Engineer: The target is the DNA replication and repair protein RecF from Pseudoalteromonas atlantica: MKLDSVQIRNLRNLQHVTFKPSHGVNFILGINGSGKSSILEAIHYLGFGRSFRTSKHKNVIQNEQESFTVFCECLEDSTTQRLGLSRSINDTVSVSINGIKGNKVSDLVSLLPVQIFTPQSSDILLGAPKLRRKYIDWCLFHVEHSFLTCSNAYSRLLKHNNALCRKQQVGYANPQRVYWTDLLAQYGSELTEFRNAMMTRLIPLITSNLAQFLPEFCVEISYYRGWEKGLELNEALTKSADRDYKNGYISVGPHKADVRFKISGKPAQEVLSRGQLRMLVAALQLATTQCLMSYTQKTCIFLLDDVGAELDAAKREVFIDRLLESNTQLFVTAIEEHQLEFIDKYQNKKMFHVEHGQVREES

The starting binder is a nanobody: EVQLVESGGGLVQPGRSLTLSCAASGFTFSEYDYSWYRQAPGKQRELVALIYGGSTLYADSVKGRFTISRDNAKNSIYLQMNSLRPEDTALYYCAAETYVWFSGTEDTDYWGQGTQVTVSS

Structure prediction before any mutation:
């Protein structure tokens, strides 16, 4: 779906903002503190049910307000959809789809595939393995209808099995421990099958994109499933059981999975500069956008926060061009117009100026 | 304020049935998955039943006898307990977990205070 209109109420410094984006590329200009990243945060909230800037929902609500609201109208196959999300100080979330309330956040976010590229996006490579698992799982969520149910079941079984480990650590054995561990293995194996299939789809796309963004490097991409090669998951869980009970947690399984990027046998993050790491992230996010389009015919809404600080001019243009080729609706923030000197070539574009939490479309 | 309030516990004879209810308030009911736990005296708390994404999961000891369900219109979760046995005697807890749409993300758990089920002749 592509956004036809966006309405934002009481989100940070945005008291009441309404604008009608282009289906192509939308450039959002403003100084730091003007509200330009808050516009991206509003759209991000529709696609994730959470902020990319804070884990604390109260920090997103405008001072002295009890809630914020984001509303949009979207076009999909000539049909208009009306989507809304509201979140209150007391953590009440309300989702509206075509005027019907009581929907799950997952129902909303499944309709609006959103990706974001920020100054912090290099954390996918520099951070903990969970960020790389989230990268794969975002694509699975939008491509594989049964993934969410499997992933949630595994997560709850993992929590339960970890609690069993902690109780056994202090002398309380559950007689049904093997039953719960076997169930964990069943869902963990299914989750791993989803991720293996997704990596098979993504690696060729990432490799193709890297030929354009980092042609001077041969990046080796591998998936570590989270346990020893050659074992079934239930065998691995049995093998680690004594250690897990001693330590109070399950130490093997898809919750320990990782995606590894290597150059000449070394981790890519030890070889690449900060700017080159941003190019690798760009290649990764372009690949998930391409995968989404290829397997679902869904359009992605792509948010580029502070593009002038993250990418040089030539790389900005290439990245935006490749995203638009994937039928992506773009929202790009920048401080100054000269950081966007290449934009005259785009026919389907709009420019917006943000000052003191107010948005004006350039005519 | 988030609240989960269990009801329907009591004293019953072996082989009889009970229905437990859990009323949820103070949060968006549809955003959560729900479970029943139980804790017998001197034993650890154990998962009994889980309802998630339209699917259900049961502990082996209650499979075929217990049924978890939810009613989104009433913001309520139920546990139908049939063919009760003395070993089902426990304090039963309703729990809500945030519906996490990808693995390894943050969970917020809410717990009820529990309702006692006693199965004896």
């Amino acid at each position: 779906m592509k956004l036809d209109s966006v309405q934002i109420r009481n989100l940070r410094n945005l008291q009441h903002v309404t604008f009608k984006p282009s289906h192509g590329v939308n450039f959002i200009l403003g100084i730091n503190g003007s509200g330009k990243s808050s516009i991206l945060e509003a759209i991000h909230y529709l696609g994730f049910g959470r902020s990319f800037r804070t884990s604390k929902h109260k920090n997103v609500i405008q001072n002295e307000q009890e809630s914020f609201t984001v509303f949009c109208e979207c076009l999909e196959d000539s049909t208009t959809q009306r989507l809304g999300l509201s979140r209150s100080i007391n953590d009440t979330v309300s989702v509206s789809i075509n005027g019907i309330k009581g929907n799950k956040v997952s129902d909303l976010v499944s309709l609006l595939p959103v990706q974001i590229f920020t100054p912090q996006s290099s954390d996918i490579l520099l951070g903990a393995p969970k960020l790389r698992r989230k990268y794969i799982d975002w694509c699975l969520f939008h491509v594989e209808h049964s993934f969410l149910t499997c992933s949630n079941a595994y997560s709850r079984l993992l929590k339960h099995n970890n609690a069993l480990c902690r109780k056994q650590q202090v002398g309380y054995a559950n007689p049904q421990r093997v039953y719960w561990t076997d169930l964990l293995a069943q869902y963990g194996s299914e989750l791993t099958e989803f991720r293996n299939a997704m990596m098979t789809r993504l690696i060729p796309l990432i490799t193709s994109n890297l030929a354009q963004f980092l042609p001077e490097f041969c990046v080796e991409i591998s998936y570590y499933r989270g346990w020893e090669k050659g074992l079934e998951l239930n065998e691995a869980l049995t093998k680690s059981a004594d250690r897990d009970y001693k330590n109070g947690y399950i130490s093997v399984g898809p919750h320990k999975a990782d995606v590894r990027f290597k150059i000449s046998g070394k981790p890519a993050q030890e070889v690449l500069s900060r700017g080159q790491l941003r190019m690798l992230v760009a290649a990764l996010q372009l690949a998930t956008t391409q995968c989404l389009m290829s397997y679902t015919q869904k359009t992605c809404i792509f948010l580029l926060d502070d593009v002038g600080a993250e990418l040089d001019a030539a790389k900005r243009e290439v990245f935006i061009d490749r995203l638009l080729e994937s039928n992506t609706q773009l929202f790009v923030t920048a401080i100054e117009e000269h950081q966007l000197e290449f934009i005259d070539k785009y026919q389907n574009k709009k420019m917006f100026h943000v000052e003191h939490g107010q948005v004006r479309e350039e005519s | 304020e988030v609240q989960l309030v269990e009801s329907g516990g009591g004293l019953v004879q072996p082989g009889r049935s009970l229905t437990l209810s859990c009323a949820a308030s103070g949060f968006t009911f549809s955003e959560y998955d729900y479970s029943w736990y139980r804790q017998a005296p001197g034993k650890q708390r154990e998962l009994v039943a889980l309802i998630y994404g339209g699917s259900t999961l049961y502990a082996d000891s209650v499979k075929g006898r217990f049924t978890i369900s939810r009613d989104n219109a009433k913001n309520s979760i139920y546990l139908q307990m049939n063919s009760l046995r003395p070993e089902d005697t426990a304090l039963y807890y309703c729990a809500a977990e945030t519906y996490v749409w990808f693995s390894g993300t943050e969970d917020t758990d809410y717990w009820g205070q529990g309702t006692q089920v006693t199965v004896s002749s």

How does it sit?

Analyst: It has no reliable pose. Every structure and binding outcome here is a computed prediction, not a measurement. Residues are numbered sequentially along each chain, not by an antibody scheme.

Engineer: What does L50V+Y99T do, in the binder's CDR2 and CDR3 loops?

Analyst: It leaves predicted stability just as poor. Both side chains shrink, but the binder still has no settled pose, so there are no contacts to interpret. The start remains the parent.

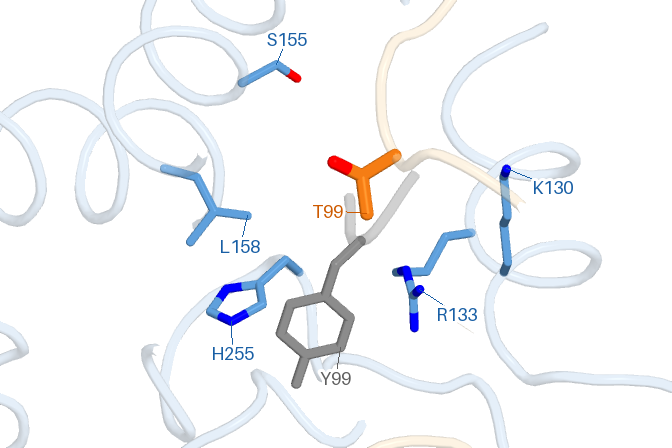
Y99T near target R133, S155 and L158, with the old binder overlaid on the new pose, the old side chain gray, the new one orange and target residues blue. In every panel, a dashed line is a polar contact in that particular model; the discussion ignores those that don't recur across predictions.

Engineer: And S55H+T98D+F102Y, in the same two loops?

Analyst: Again there is no predicted gain. Adding a histidine, an acid and a ring hydroxyl leaves the placement uncertain, and the swaps are dropped.

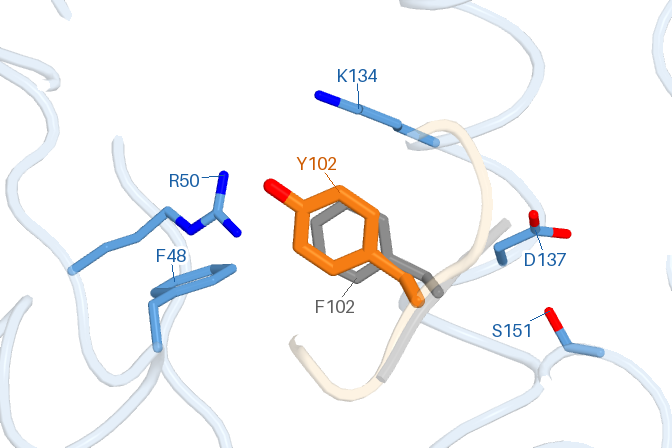
F102Y with target F48, R50, K134 and D137.

Engineer: What about Y99V+V100D+D107S, all in CDR3?

Analyst: This mutant is predicted to stabilize the complex and becomes the parent. A pose emerges, with binder V99 against the target helix at S155 and R156. Binder S107 grazes target K159, while D100 has no steady partner. A compact hydrophobic residue may suit position 99, but the three swaps share the credit.

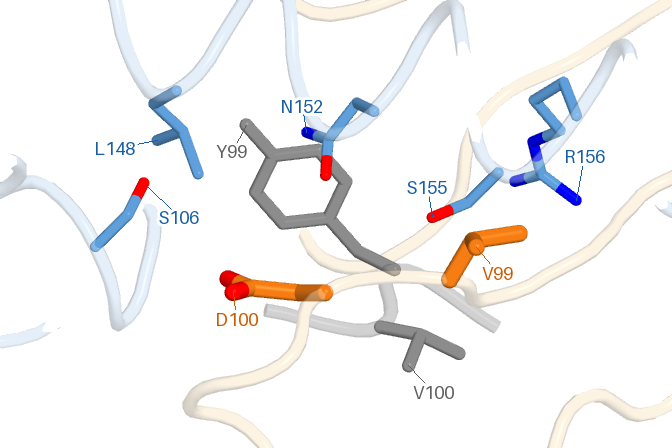
Y99V+V100D with target N152, S155 and R156, the old binder overlaid on the new pose.

Engineer: How does S30N+V99I+W101F+F102W fare?

Analyst: It is also predicted to stabilize the complex, and all four swaps carry forward. In CDR1, N30 turns a glancing contact into a hydrogen bond to the backbone of target G102. Binder I99 keeps valine's partners. W102 lies against target W138 and F141, without phenylalanine's contacts to R50 and V109, and F101 loses tryptophan's packing around target F141 and L148. Given those losses, the contacts don't readily explain the gain.

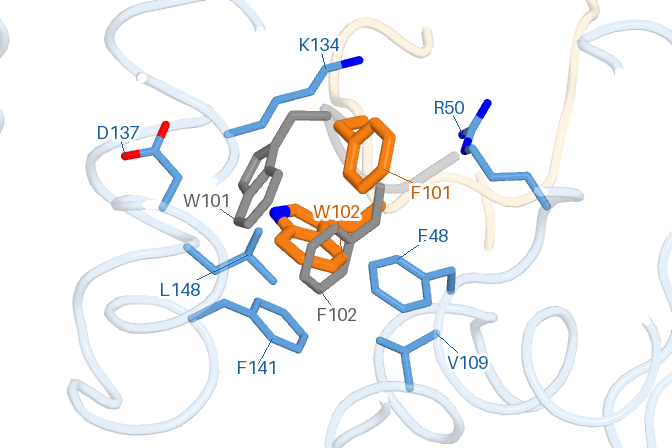
F102W+W101F with target F48, R50, V109 and F141.

Engineer: What happens with Y58V+I99W+D100L?

Analyst: These swaps are predicted to destabilize the complex, so the parent stays. The pose becomes unreliable, where before binder Y58 in CDR2 bonded through its backbone to target Y179, I99 met the helix, and D100 brushed target R50. Tryptophan may be too bulky at 99, though losing the tyrosine or the acid could matter as much.

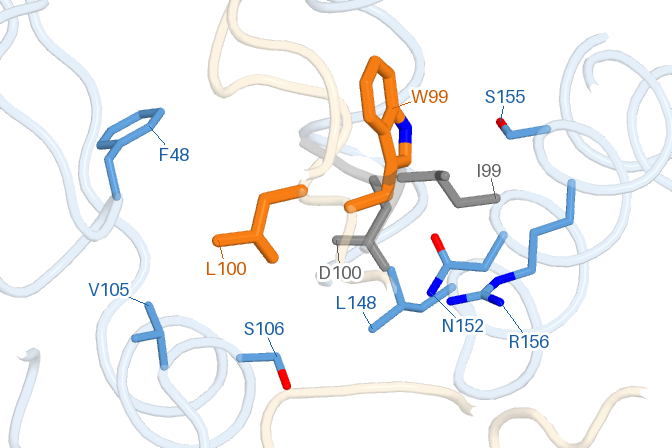
I99W+D100L with target L148, N152, S155 and R156.

Engineer: And F101W+W102Y?

Analyst: The pair is predicted to destabilize the complex and is not kept. Binder W101 gains packing around target W138 and F141, while Y102 leaves those rings for V105, S106 and V109, hydrogen bonding to S106. Other hydrogen bonds appear, but binder D33 loses its salt bridge to target R156. Tyrosine's hydroxyl may favor a less useful loop arrangement.

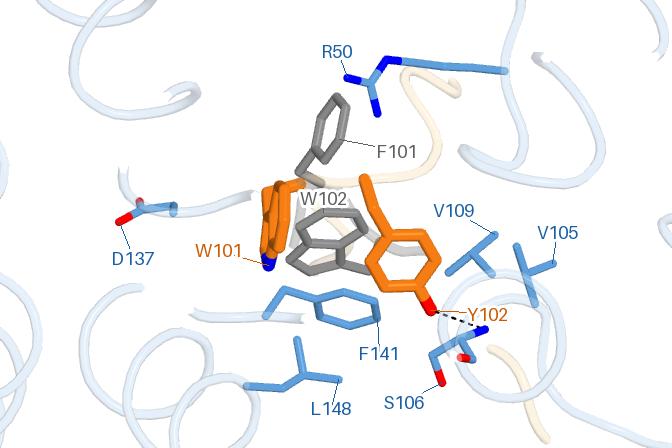
W102Y+F101W with target V105, S106, V109 and F141.

Engineer: What does T105Y do alone?

Analyst: Predicted stability is about the same, and the parent stands. Neither side chain at this CDR3 position holds on to the target, so the ring seems to have nothing to work with.

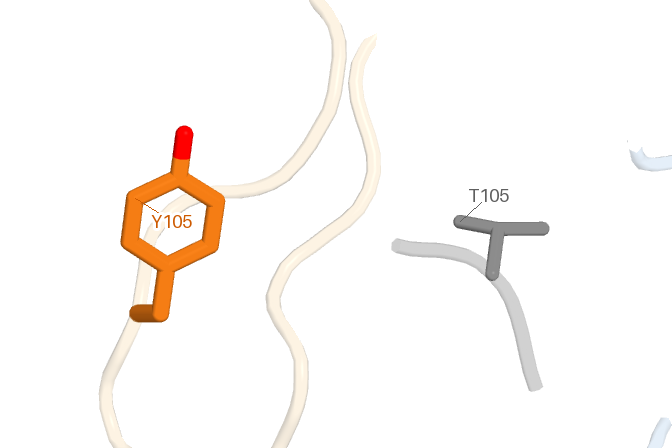
T105Y with the old binder overlaid on the new pose and no target residue near enough to draw.

Engineer: How about F101W+W102F+S107T?

Analyst: The predicted effect is roughly neutral, so nothing carries forward. Binder W101 picks up target F141, F147 and L148 and bonds to S151. F102 keeps target W138 and F141 and adds F48, R50 and V109. Binder T107 gains a hydrogen bond to target K159, while Q44 loses touch with target K167. More contacts need not mean a better design.

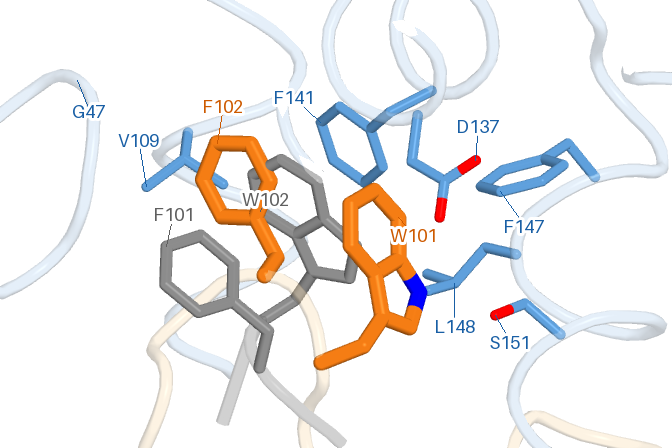
W102F+F101W with target V109, F141, L148 and S151.

Engineer: And F101W+W102F+T105R?

Analyst: This too leaves predicted stability essentially unchanged, and the parent is retained. The two rings settle much as in the previous mutant. Unlike threonine, binder R105 reaches the target, forming a salt bridge with D91 but approaching the positive R87. Attraction and repulsion may cancel.

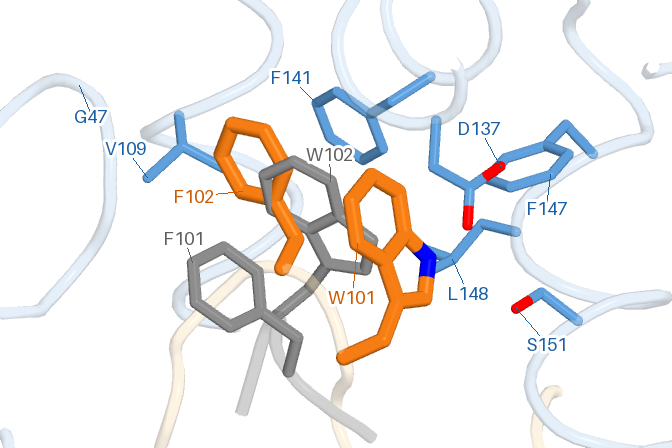
W102F+F101W with target V109, D137, F141 and F147.

Engineer: What comes of F101W+S103T+T105E+E106T?

Analyst: It is predicted to stabilize the complex greatly, making it the new parent. Where F101 had no lasting contact, binder W101 hydrogen bonds to the backbone of target F48 and nestles among F48, V109 and F141. Its indole has an NH donor that phenylalanine lacks. Binder W102 adds target K134, and framework D60 meets target Q176. Binder T103 and T106 make only light contact and E105 nothing steady, while T28, N30 and E31 lose hydrogen bonds to the target backbone.

Adjacent tryptophans plausibly fill this hydrophobic patch well, since restoring W101 beside tyrosine or phenylalanine brings no gain. Still, no mutant isolates that swap.

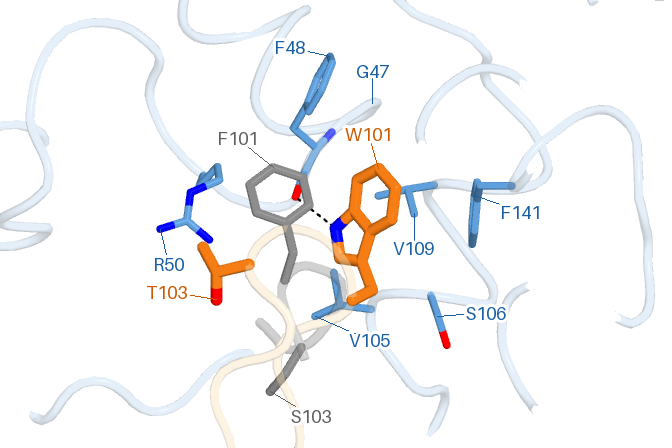
F101W+S103T with target F48, R50, V109 and F141.

Engineer: What does L50F do, in CDR2?

Analyst: The single swap is predicted to stabilize the complex and joins the parent. Both side chains rest against target R156, but an aromatic face can offer arginine a cation–pi interaction, which may be the advantage. Binder Y37 now hydrogen bonds to R156, T108 bonds to target K159, and T106 meets target S155. In exchange, R156 loses its salt bridge with binder D33 and its contact with I99.

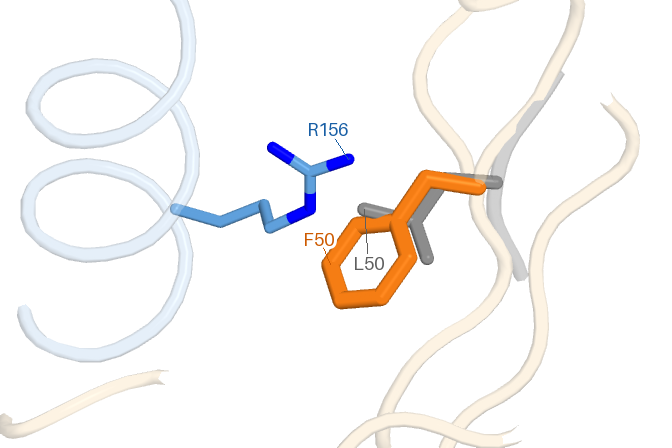
L50F with target R156.

Engineer: And S35Q, in CDR1?

Analyst: Glutamine is predicted to destabilize the complex, so serine stays. Either one only skims target R156. Binder D33 regains its salt bridge there, but Y37 loses its hydrogen bond, and binder R45 and A59 let go of target K167 and W180. The longer side chain may disturb its neighbors while adding little itself.

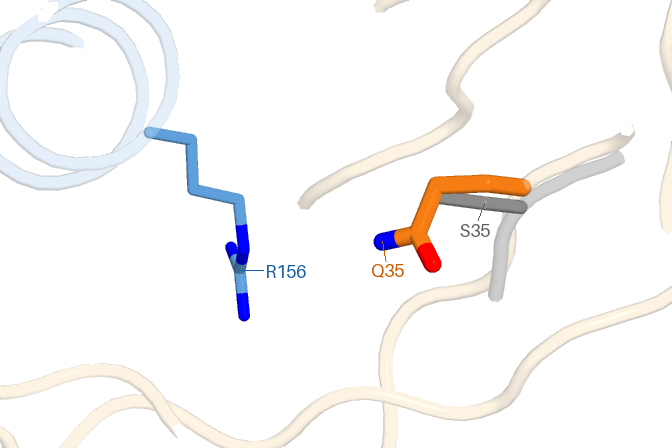
S35Q with target R156.

Engineer: What about Y32W+S35K, in that same loop?

Analyst: This mutant is likewise predicted to destabilize the complex and is set aside. Binder K35 puts a positive charge near target K159, and W32 loses tyrosine's faint contact with target K104. CDR1 finds some new contacts, but the bonds from binder D33 to K104 and Y37 to R156 disappear. Repulsion may contribute, although both longer residues at 35 coincide with losing the Y37 bond, which suggests size matters too. The share due to Y32W is unknown.

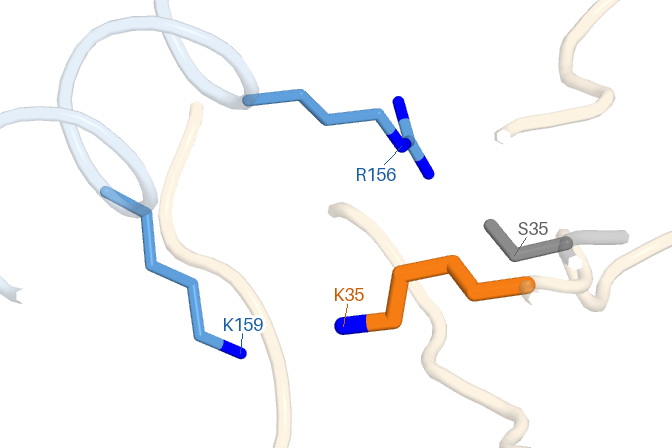
S35K with target R156 and K159.

Engineer: How does F50L+W102F fare?

Analyst: Together they are predicted to destabilize the complex, leaving the parent in place. Binder L50 still touches target R156, and D33 and I99 return to it, but the Y37 bond goes, largely reversing L50F. Binder F102 retains target F48, K134 and W138 but loses R50. The earlier single swap implicates position 50, so the cost of the smaller ring at 102 is uncertain.

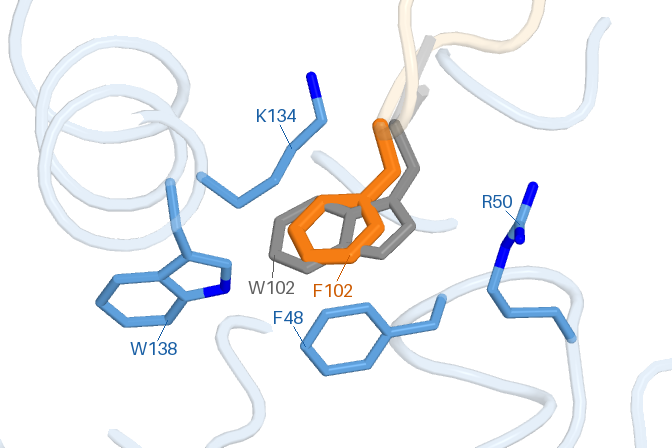
W102F with target F48, R50, K134 and W138.

Engineer: Which design is best overall?

Analyst: The current parent, S30N+L50F+Y99I+V100D+F102W+S103T+T105E+E106T+D107S relative to the start. It has a confident pose and is predicted to form a far more stable complex. Its sequence is: EVQLVESGGGLVQPGRSLTLSCAASGFTFNEYDYSWYRQAPGKQRELVAFIYGGSTLYADSVKGRFTISRDNAKNSIYLQMNSLRPEDTALYYCAAETIDWWTGETSTDYWGQGTQVTVSS

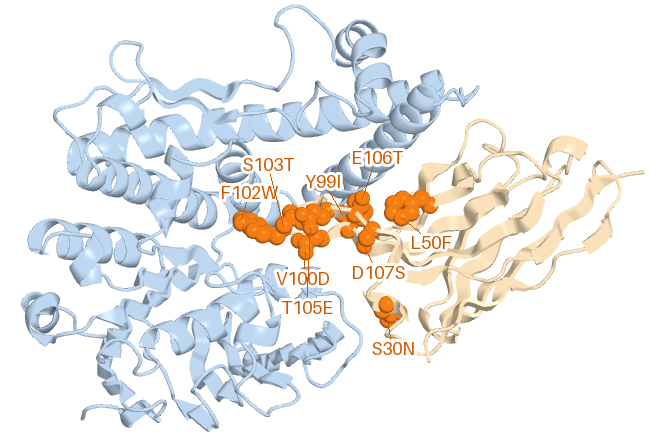
The whole final complex, with the target pale blue, the binder pale orange and side chains that differ from the start as orange spheres.

Engineer: So what does this target want from a binder?

Analyst: The predictions favor large aromatics at binder 101 and 102, best of all two tryptophans, against target F48, V109, W138 and F141. Beside them, binder D100 pairs with target R50. Along the target helix, they favor surrounding R156 with an aromatic at binder 50, a hydrogen-bonding Y37 and an acidic E97, while a modest hydrophobic residue at 99 meets target N152 and T108 bonds to target K159.

Binder L47, Y52 and residues 57 to 61 extend the interface across target A153, L157, Q176, Y179 and W180, though none is tested alone. Position 105 seems to offer little. The predictions argue against long or positive side chains at 35 and a return to leucine at 50, and, less firmly because other swaps accompany them, against tryptophan at 99 and tyrosine at 102.